Scientist: The target is an Lrp/AsnC family leucine-responsive transcriptional regulator from Thermomonospora.

Target sequence: MRAQIAVVDPAAAGRPLTMIVTVEIDRRGPQDPAALDRWLAAEPAVQQAWQVAGDADYTLVATARDAAGYRAFLRRLVAENPAVVRCRSGMVLETVKRGLAVPVEDD

Starting minibinder: NSREALEEIREAIEERRERREEIRDRSALRIDPVEYKGEGGEEAGLEFEYDASAELEEVDEEYEERLEELMEQFGVSREEVEEVEKELQ

A model of the two together, with the target as the first chain:
């Protein structure tokens, strides 16, 4: 077991807006490839972040109080990370499943 | 001459930098309503988009074309251009 954490409903924590975000970066530039990783890892609005295969380079789950708060987050992401050339995000309309549990297999 | 070549290359590098910076500064964050039909009737979601990729790629393509012309005109190697780029950051 790597950690024990409390799982809180984002809406009850005052962050009812959940966004699914895709990010594309410019991999040809001189930017430090780990800088975005560190920025994402340190950013409270980012609940989850992955580097992914496919057309996008990252997929994120972000939370916010409202659309204005999310807009501010996205502006910071772009302004502070010059490698980012495209971001698209959609509002989660209904949560079908959200959790951290994984099936545990017997030895 | 080599002084003239260096000045032309520096101008191309600075122009690219300026154009890219302008594109990033003016690129708008788009917020579009998306219809969602839930219980109680019409509901709206939101989509956000930032996309500078096509405009930045165009600037970089024009820059490379200009560099190829300058390298041919003045007999300058790609390595020499890269040294100037490092000096200007």
């Amino acid at each position: 077991m790597r950690a024990q954490i409390a799982v809180v409903d984002p809406a009850a924590a005052g962050r009812p807006l959940t966004m699914i975000v895709t990010v594309e970066i410019d991999r040809r530039g001189p930017q430090d490839p780990a800088a975005l990783d560190r920025w994402l890892a340190a950013e409270p609005a980012v609940q989850q972040a992955w580097q992914v295969a496919g057309d996008a380079d990252y997929t994120l789950v972000a939370t916010a109080r409202d659309a204005a708060g999310y807009r501010a987050f996205l502006r910071r992401l772009v302004a502070e990370n010059p490698a980012v050339v495209r971001c698209r995000s959609g509002m989660v309309l209904e949560t079908v499943k959200r959790g951290l549990a994984v099936p545990v297999e017997d030895d | 001459n080599s002084r003239e070549a260096l000045e032309e290359i520096r101008e191309a590098i600075e122009e690219r930098r300026e154009r890219r910076e302008e594109i990033r500064d003016r690129s708008a964050l788009r917020i579009d309503p998306v219809e969602y039909k839930g219980e109680g009737g019409e509901e709206a979601g939101l989509e956000f988009e930032y996309d500078a990729s096509a405009e930045l790629e165009e600037v970089d393509e024009e820059y490379e074309e200009r560099l190829e012309e300058l390298m041919e005109q003045f007999g300058v190697s790609r390595e020499e251009v890269e040294e100037v780029e490092k000096e200007l950051q």

All structures and binding effects here are computed, not measured.

Briefly, how does the binder replacement D51Y affect binding?

Colleague: No effect is predicted, so the starting design remains the template. Binder Asp51, on the second strand, forms a salt bridge with target Arg86. Tyrosine gives up the charge pairing but still lies against that arginine, which may compensate.

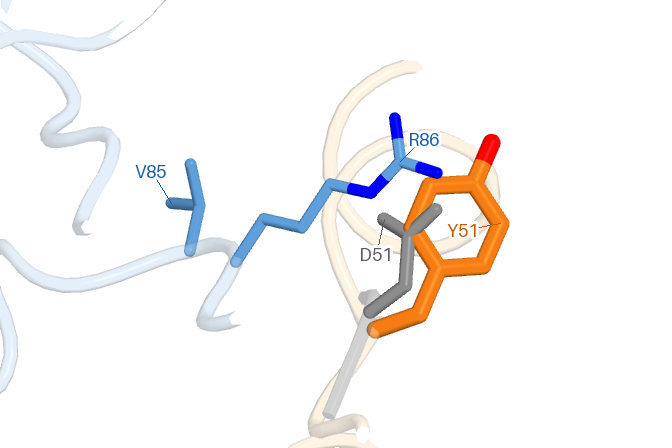
D51Y beside target Val85 and Arg86, with the old side chain gray, the new one orange and target residues blue. Here and below, any dashes link polar atoms that lie close in one sampled model; some don't hold up in repeat predictions, and the text doesn't count them.

Scientist: Does the I31M variant bind more tightly than the template?

Colleague: No, predicted binding is essentially unchanged. Ile31, on the binder's first strand, rests against target Arg71, whereas methionine only grazes Arg71 and Ala67. That packing seems to contribute little.

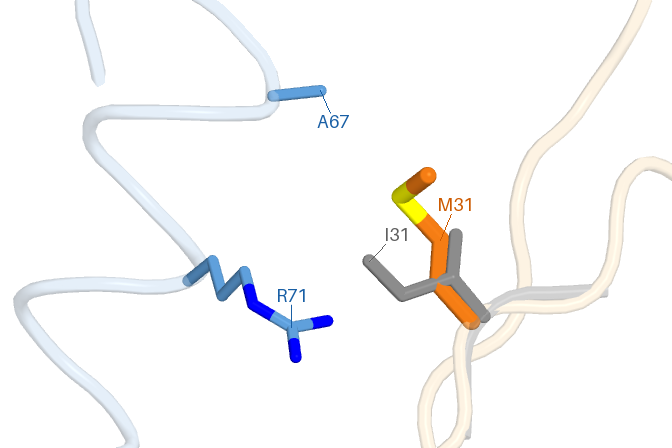
I31M with target Ala67 and Arg71.

Scientist: What does E49S do to binding?

Colleague: Nothing notable in the prediction. Glu49, on the binder's second strand, makes a salt bridge with target Arg86 and leans on Arg88. Short, neutral serine merely brushes target Cys87 and Arg88, so this salt bridge looks dispensable.

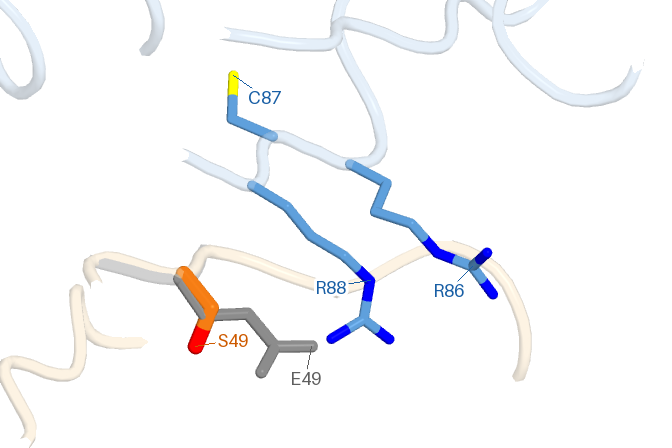
E49S with target Arg86, Cys87 and Arg88.

Scientist: Is A52E expected to enhance or reduce affinity?

Colleague: It is expected to reduce it sharply. Binder Ala52, in the loop after the second strand, shares a backbone hydrogen bond with target Val85. The variant cannot be placed reliably on the target, so its contacts are unknown. A long, charged side chain may not fit where the backbones come so close.

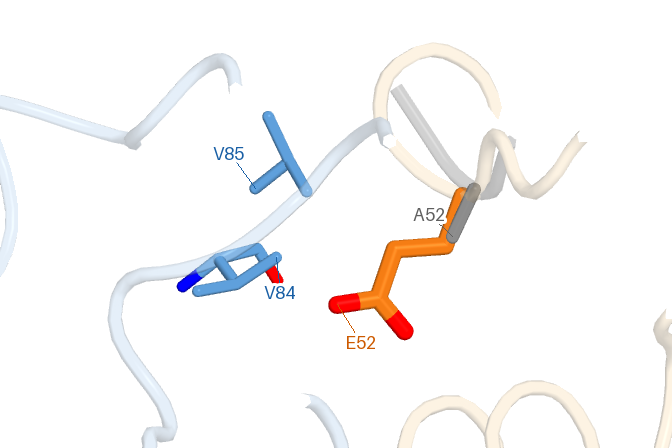
A52E near target Val84 and Val85.

Scientist: Is L46R better, worse or the same as the template?

Colleague: The same, as modelled. Binder Leu46, on the second strand, pairs its backbone with that of target Met91. Arginine keeps this bond and adds packing against Met91, suggesting that the backbone matters more here than the side chain.

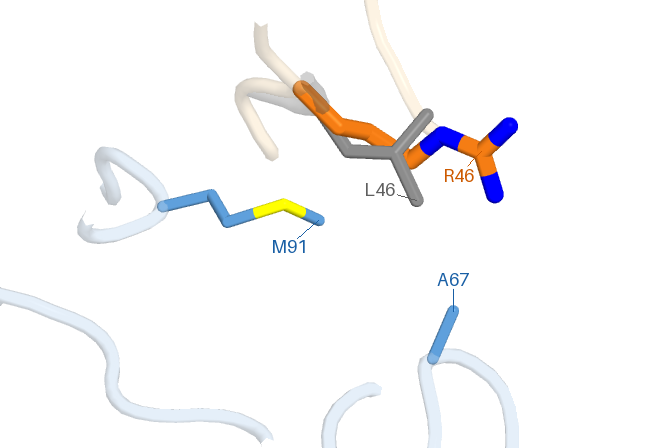
L46R with target Ala67 and Met91.

Scientist: In brief, what about F48L?

Colleague: It impairs predicted binding. Phe48, midway along the binder's second strand, nestles against target Met19, Tyr70 and Arg71 while its backbone bonds to Ser89. With leucine, no trustworthy bound arrangement emerges. The smaller side chain probably cannot cover the surface that the aromatic ring does.

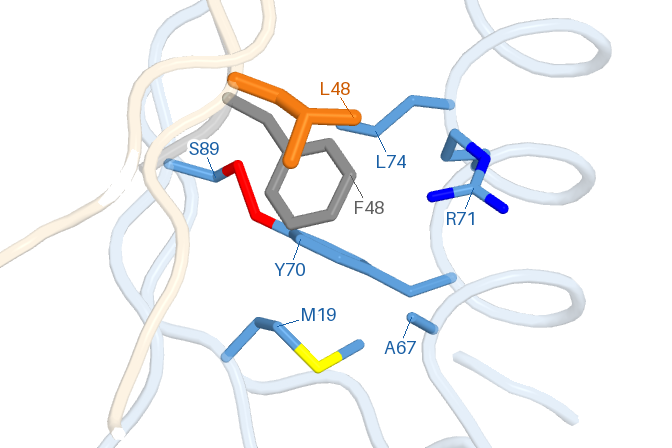
F48L among target Met19, Tyr70, Arg71 and Ser89.

Scientist: Does the Y50W variant bind more tightly than the template?

Colleague: Yes, it is predicted to, and it becomes the new template. Binder Tyr50, on the second strand, contacts target Val78, Val85 and Arg86, with a backbone hydrogen bond to Cys87. Tryptophan keeps all of these and also reaches target Val84, so its larger ring plausibly fills this mostly nonpolar patch better. Elsewhere, binder Arg24, Ala28 and Ile31 gain hydrogen bonds, while Leu29 and Ile31 lose some packing.

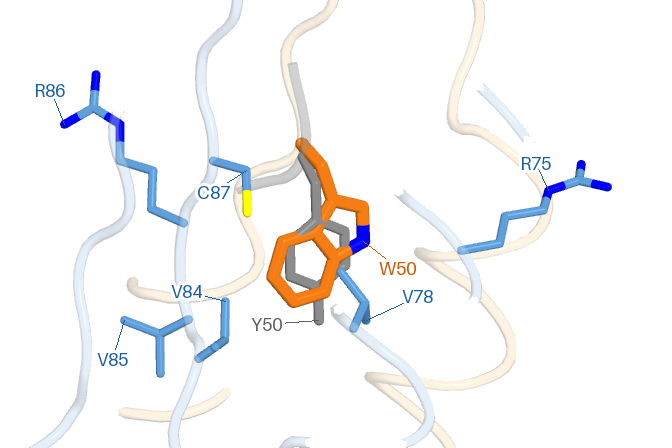
Y50W with target Val78, Val84, Val85, Arg86 and Cys87.

Scientist: What does R24K do to binding?

Colleague: It strengthens computed binding and is carried forward. Arg24, on the binder's first helix, hydrogen-bonds to the backbone of target Val78, Asn81, Pro82 and Val84. Lysine keeps those bonds and shifts its packing from Pro82 to Val78. Its compact ammonium group may sit better among the carbonyl oxygens where the target's helix gives way to a loop.

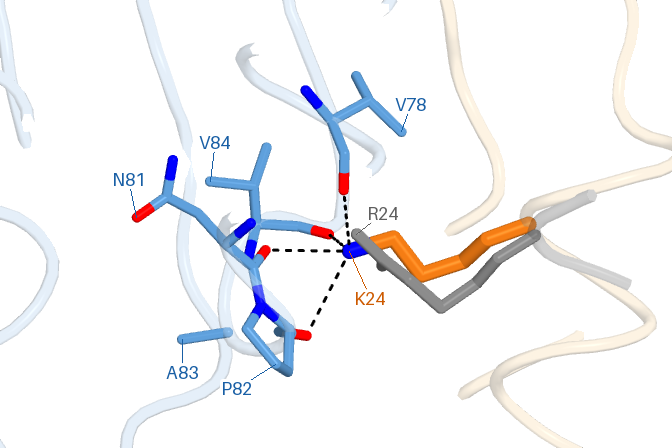
R24K with target Val78, Asn81, Pro82 and Val84.

Scientist: Is L29Q expected to raise or lower affinity?

Colleague: Neither is expected, so the template stays. Binder Leu29, in the loop after the first helix, lies against target Arg71 and Leu74. The glutamine variant trades that packing for a backbone hydrogen bond to Arg71, and binder Ala28 now meets target Val78. The gains and losses may cancel.

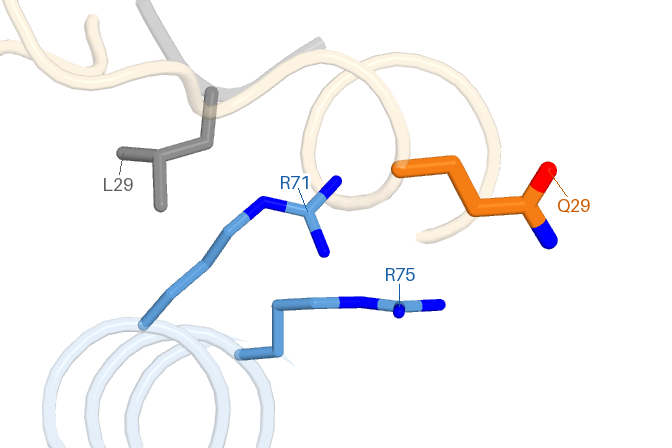
L29Q near target Arg71 and Arg75, with the old binder laid onto the new pose.

Scientist: Does A44G come out better, worse or the same?

Colleague: Worse, by prediction. Ala44, on the binder's second strand, has only marginal contact with target Met91, and glycine has equally little with target Leu93. The contacts don't explain the loss, though glycine's flexibility could destabilize the strand.

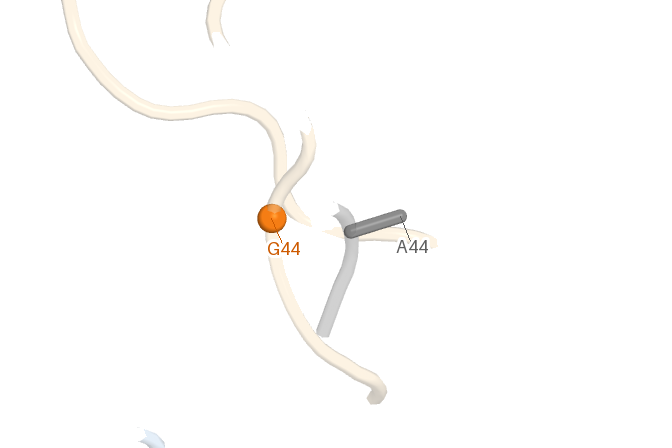
A44G, with no target residue close enough to draw.

Scientist: Briefly, G45S and binding?

Colleague: It badly impairs modelled binding. At this second-strand position, glycine and serine both just skim target Met91 and Leu93. Binder Gln89 loses contact with target Gln31, but that hardly explains so large a drop. The site may need a backbone shape or a close approach that glycine allows.

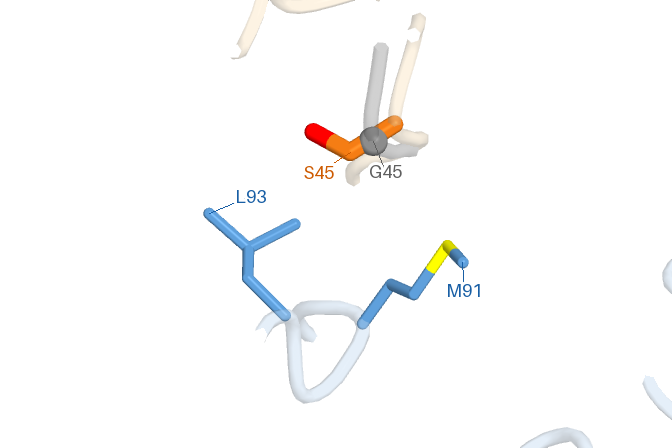
G45S beside target Met91 and Leu93.

Scientist: Does W50M give tighter binding than the template?

Colleague: No, predicted binding is far weaker. Methionine retains the backbone bond to target Cys87 and the packing with Val78, Val85 and Arg86, but it no longer reaches Val84. Tyrosine also misses that valine, so both comparisons suggest that the broad, rigid ring of binder Trp50 suits this patch best.

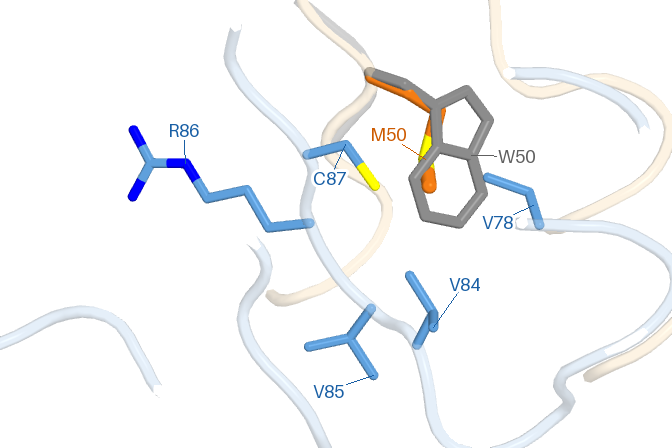
W50M with target Val78, Val84, Val85, Arg86 and Cys87.

Scientist: What happens to binding with L46F?

Colleague: It holds steady in the prediction. Phenylalanine preserves the backbone bond to target Met91 and adds packing against target Leu17, Met19, Ala67 and Met91. As in the round with arginine at this position, extra contact brings no evident benefit, and leucine stays.

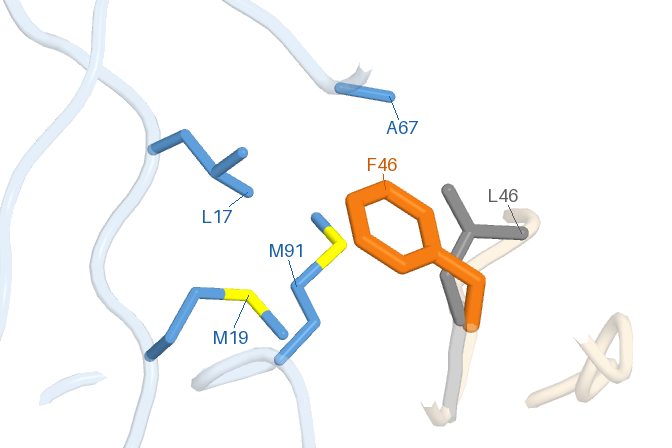
L46F among target Leu17, Met19, Ala67 and Met91.

Scientist: Is Y36D expected to enhance or reduce affinity?

Colleague: It is expected to reduce it. Tyr36, on the binder's first strand, rests on target Leu93 and hydrogen-bonds to Glu94, whereas aspartate makes no lasting contact. It is probably too short to reach, and its negative charge is a poor match for the glutamate.

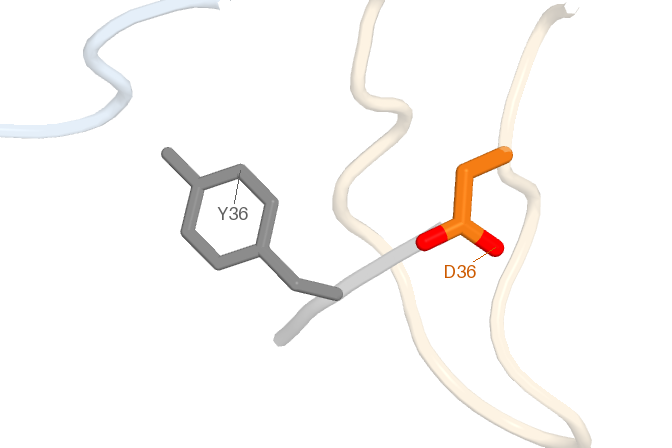
Y36D, with the old binder laid onto the new pose and no target residue near enough to draw.

Scientist: Is E57T better, worse or the same as the template?

Colleague: The same, as computed. Glu57, on the binder's second helix, only brushes target Arg28, and threonine has no persistent partner on the target. There seems to be little interaction here to lose.

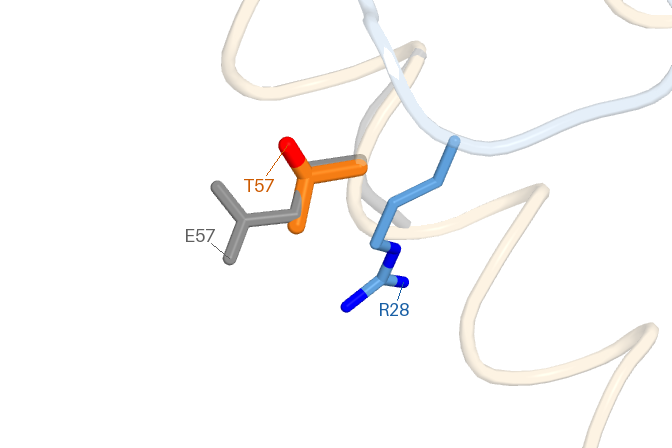
E57T near target Arg28.

Scientist: In short, how does K24Q affect binding?

Colleague: It greatly impairs predicted binding. Glutamine still hydrogen-bonds to the backbone of target Pro82 and Val84, but loses the bonds to Val78 and Asn81, and its packing moves to Pro82. Lysine and arginine both reach the whole cluster, which suggests that these carbonyls favor a long, positively charged donor.

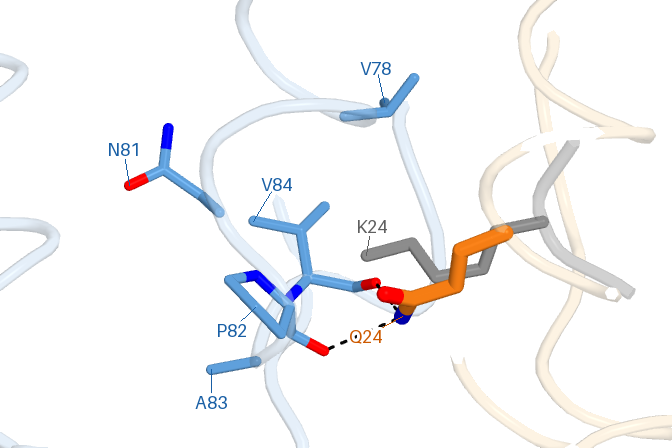
K24Q with target Val78, Asn81, Pro82 and Val84.

Scientist: Does the L29I variant bind more tightly than the template?

Colleague: Yes, in the prediction it does, and it takes over as the template. Leucine at this loop position contacts target Arg71 and Leu74, while isoleucine contacts Leu74 and Arg75. Binder Lys24 and Ser27 also gain backbone hydrogen bonds to target Arg75. Since glutamine does about as well as leucine, the benefit may come from isoleucine's branching near the backbone settling the loop, more than from its being nonpolar.

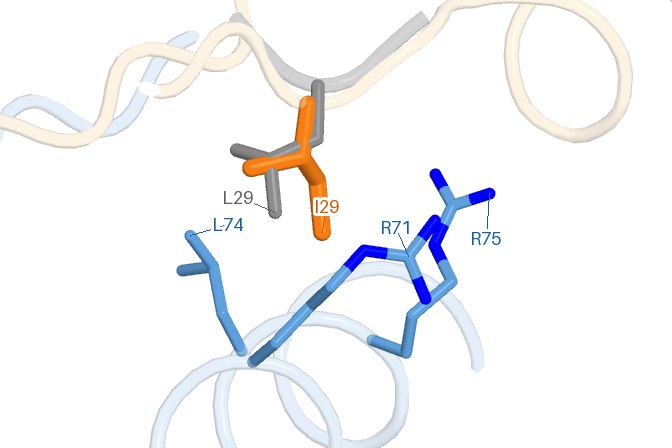
L29I with target Arg71, Leu74 and Arg75.

Scientist: What does D51T do to binding?

Colleague: It weakens modelled binding. Threonine stays against target Arg86 and adds a hydrogen bond to the Val85 backbone, but the salt bridge goes, as does the backbone bond between binder Ser53 and target Val85. Tyrosine drops the same salt bridge harmlessly in the starting design, so the likelier cause is threonine's branching disturbing the neighboring backbone.

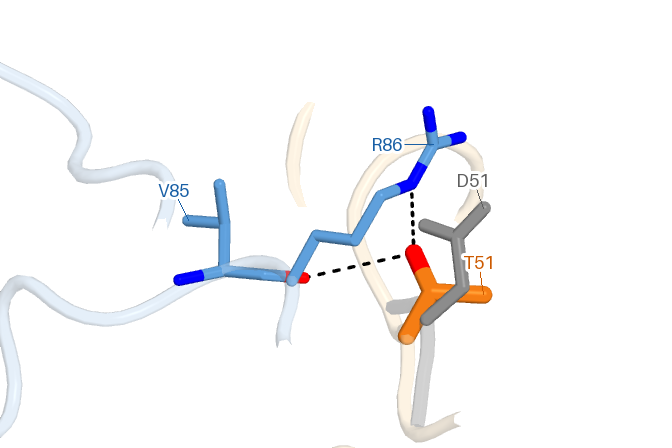
D51T beside target Val85 and Arg86.

Scientist: Is E82D expected to raise or lower affinity?

Colleague: Neither is expected. Glu82 sits on the binder's third helix, and neither it nor aspartate keeps any contact with the target. Shortening it while preserving the charge apparently matters little.

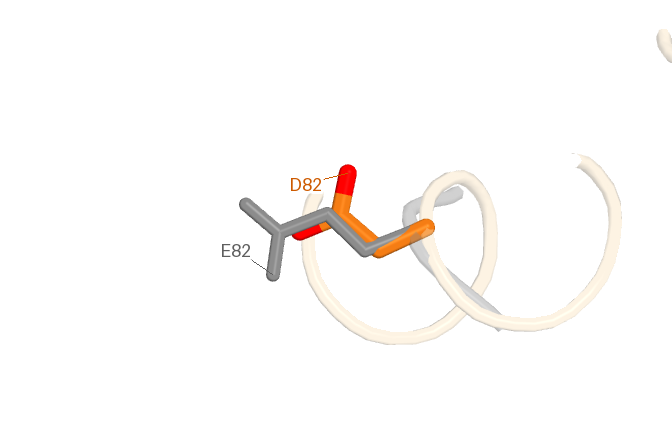
E82D, with no target residue within drawing range.

Scientist: Which design comes out best overall?

Colleague: The one carrying the replacements Y50W, R24K and L29I, which is predicted to bind far better than the start, with a confidently modelled interface.

Its sequence is: NSREALEEIREAIEERRERREEIKDRSAIRIDPVEYKGEGGEEAGLEFEWDASAELEEVDEEYEERLEELMEQFGVSREEVEEVEKELQ

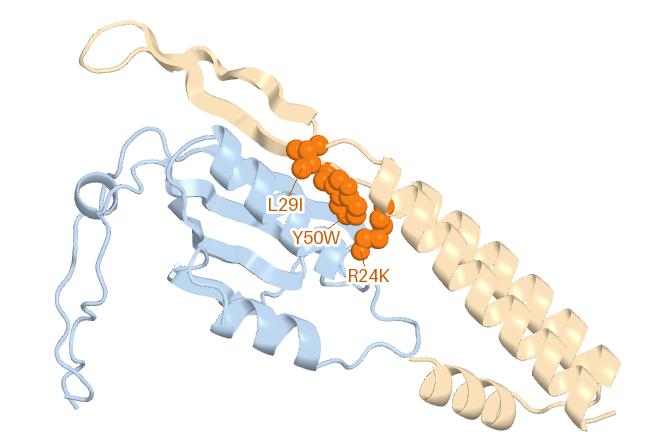
The whole final complex, with the target pale blue, the binder pale orange and the side chains that differ from the start as orange spheres.

Scientist: So what does this target want from a binder?

Colleague: The predictions favor backbone pairing along target Val85, Cys87, Ser89 and Met91, anchored by aromatic side chains. Binder Phe48 covers target Met19 and Tyr70, and binder Trp50 spans target Val78, Val84 and Val85. They also favor a positive charge at binder position 24, preferably lysine, facing the target's backbone carbonyls, along with isoleucine at 29 against target Leu74 and Arg75, and tyrosine at 36 against target Leu93.

On the binder, they argue against shrinking those aromatics, putting glutamine at 24, or introducing glycine at 44, serine at 45, threonine at 51 or glutamate at 52, in and beside the pairing strand. Positions 31, 46, 49, 57 and 82 tolerate the replacements tried. Overall, shape and backbone hydrogen bonding appear to count for more than any single salt bridge to target Arg86.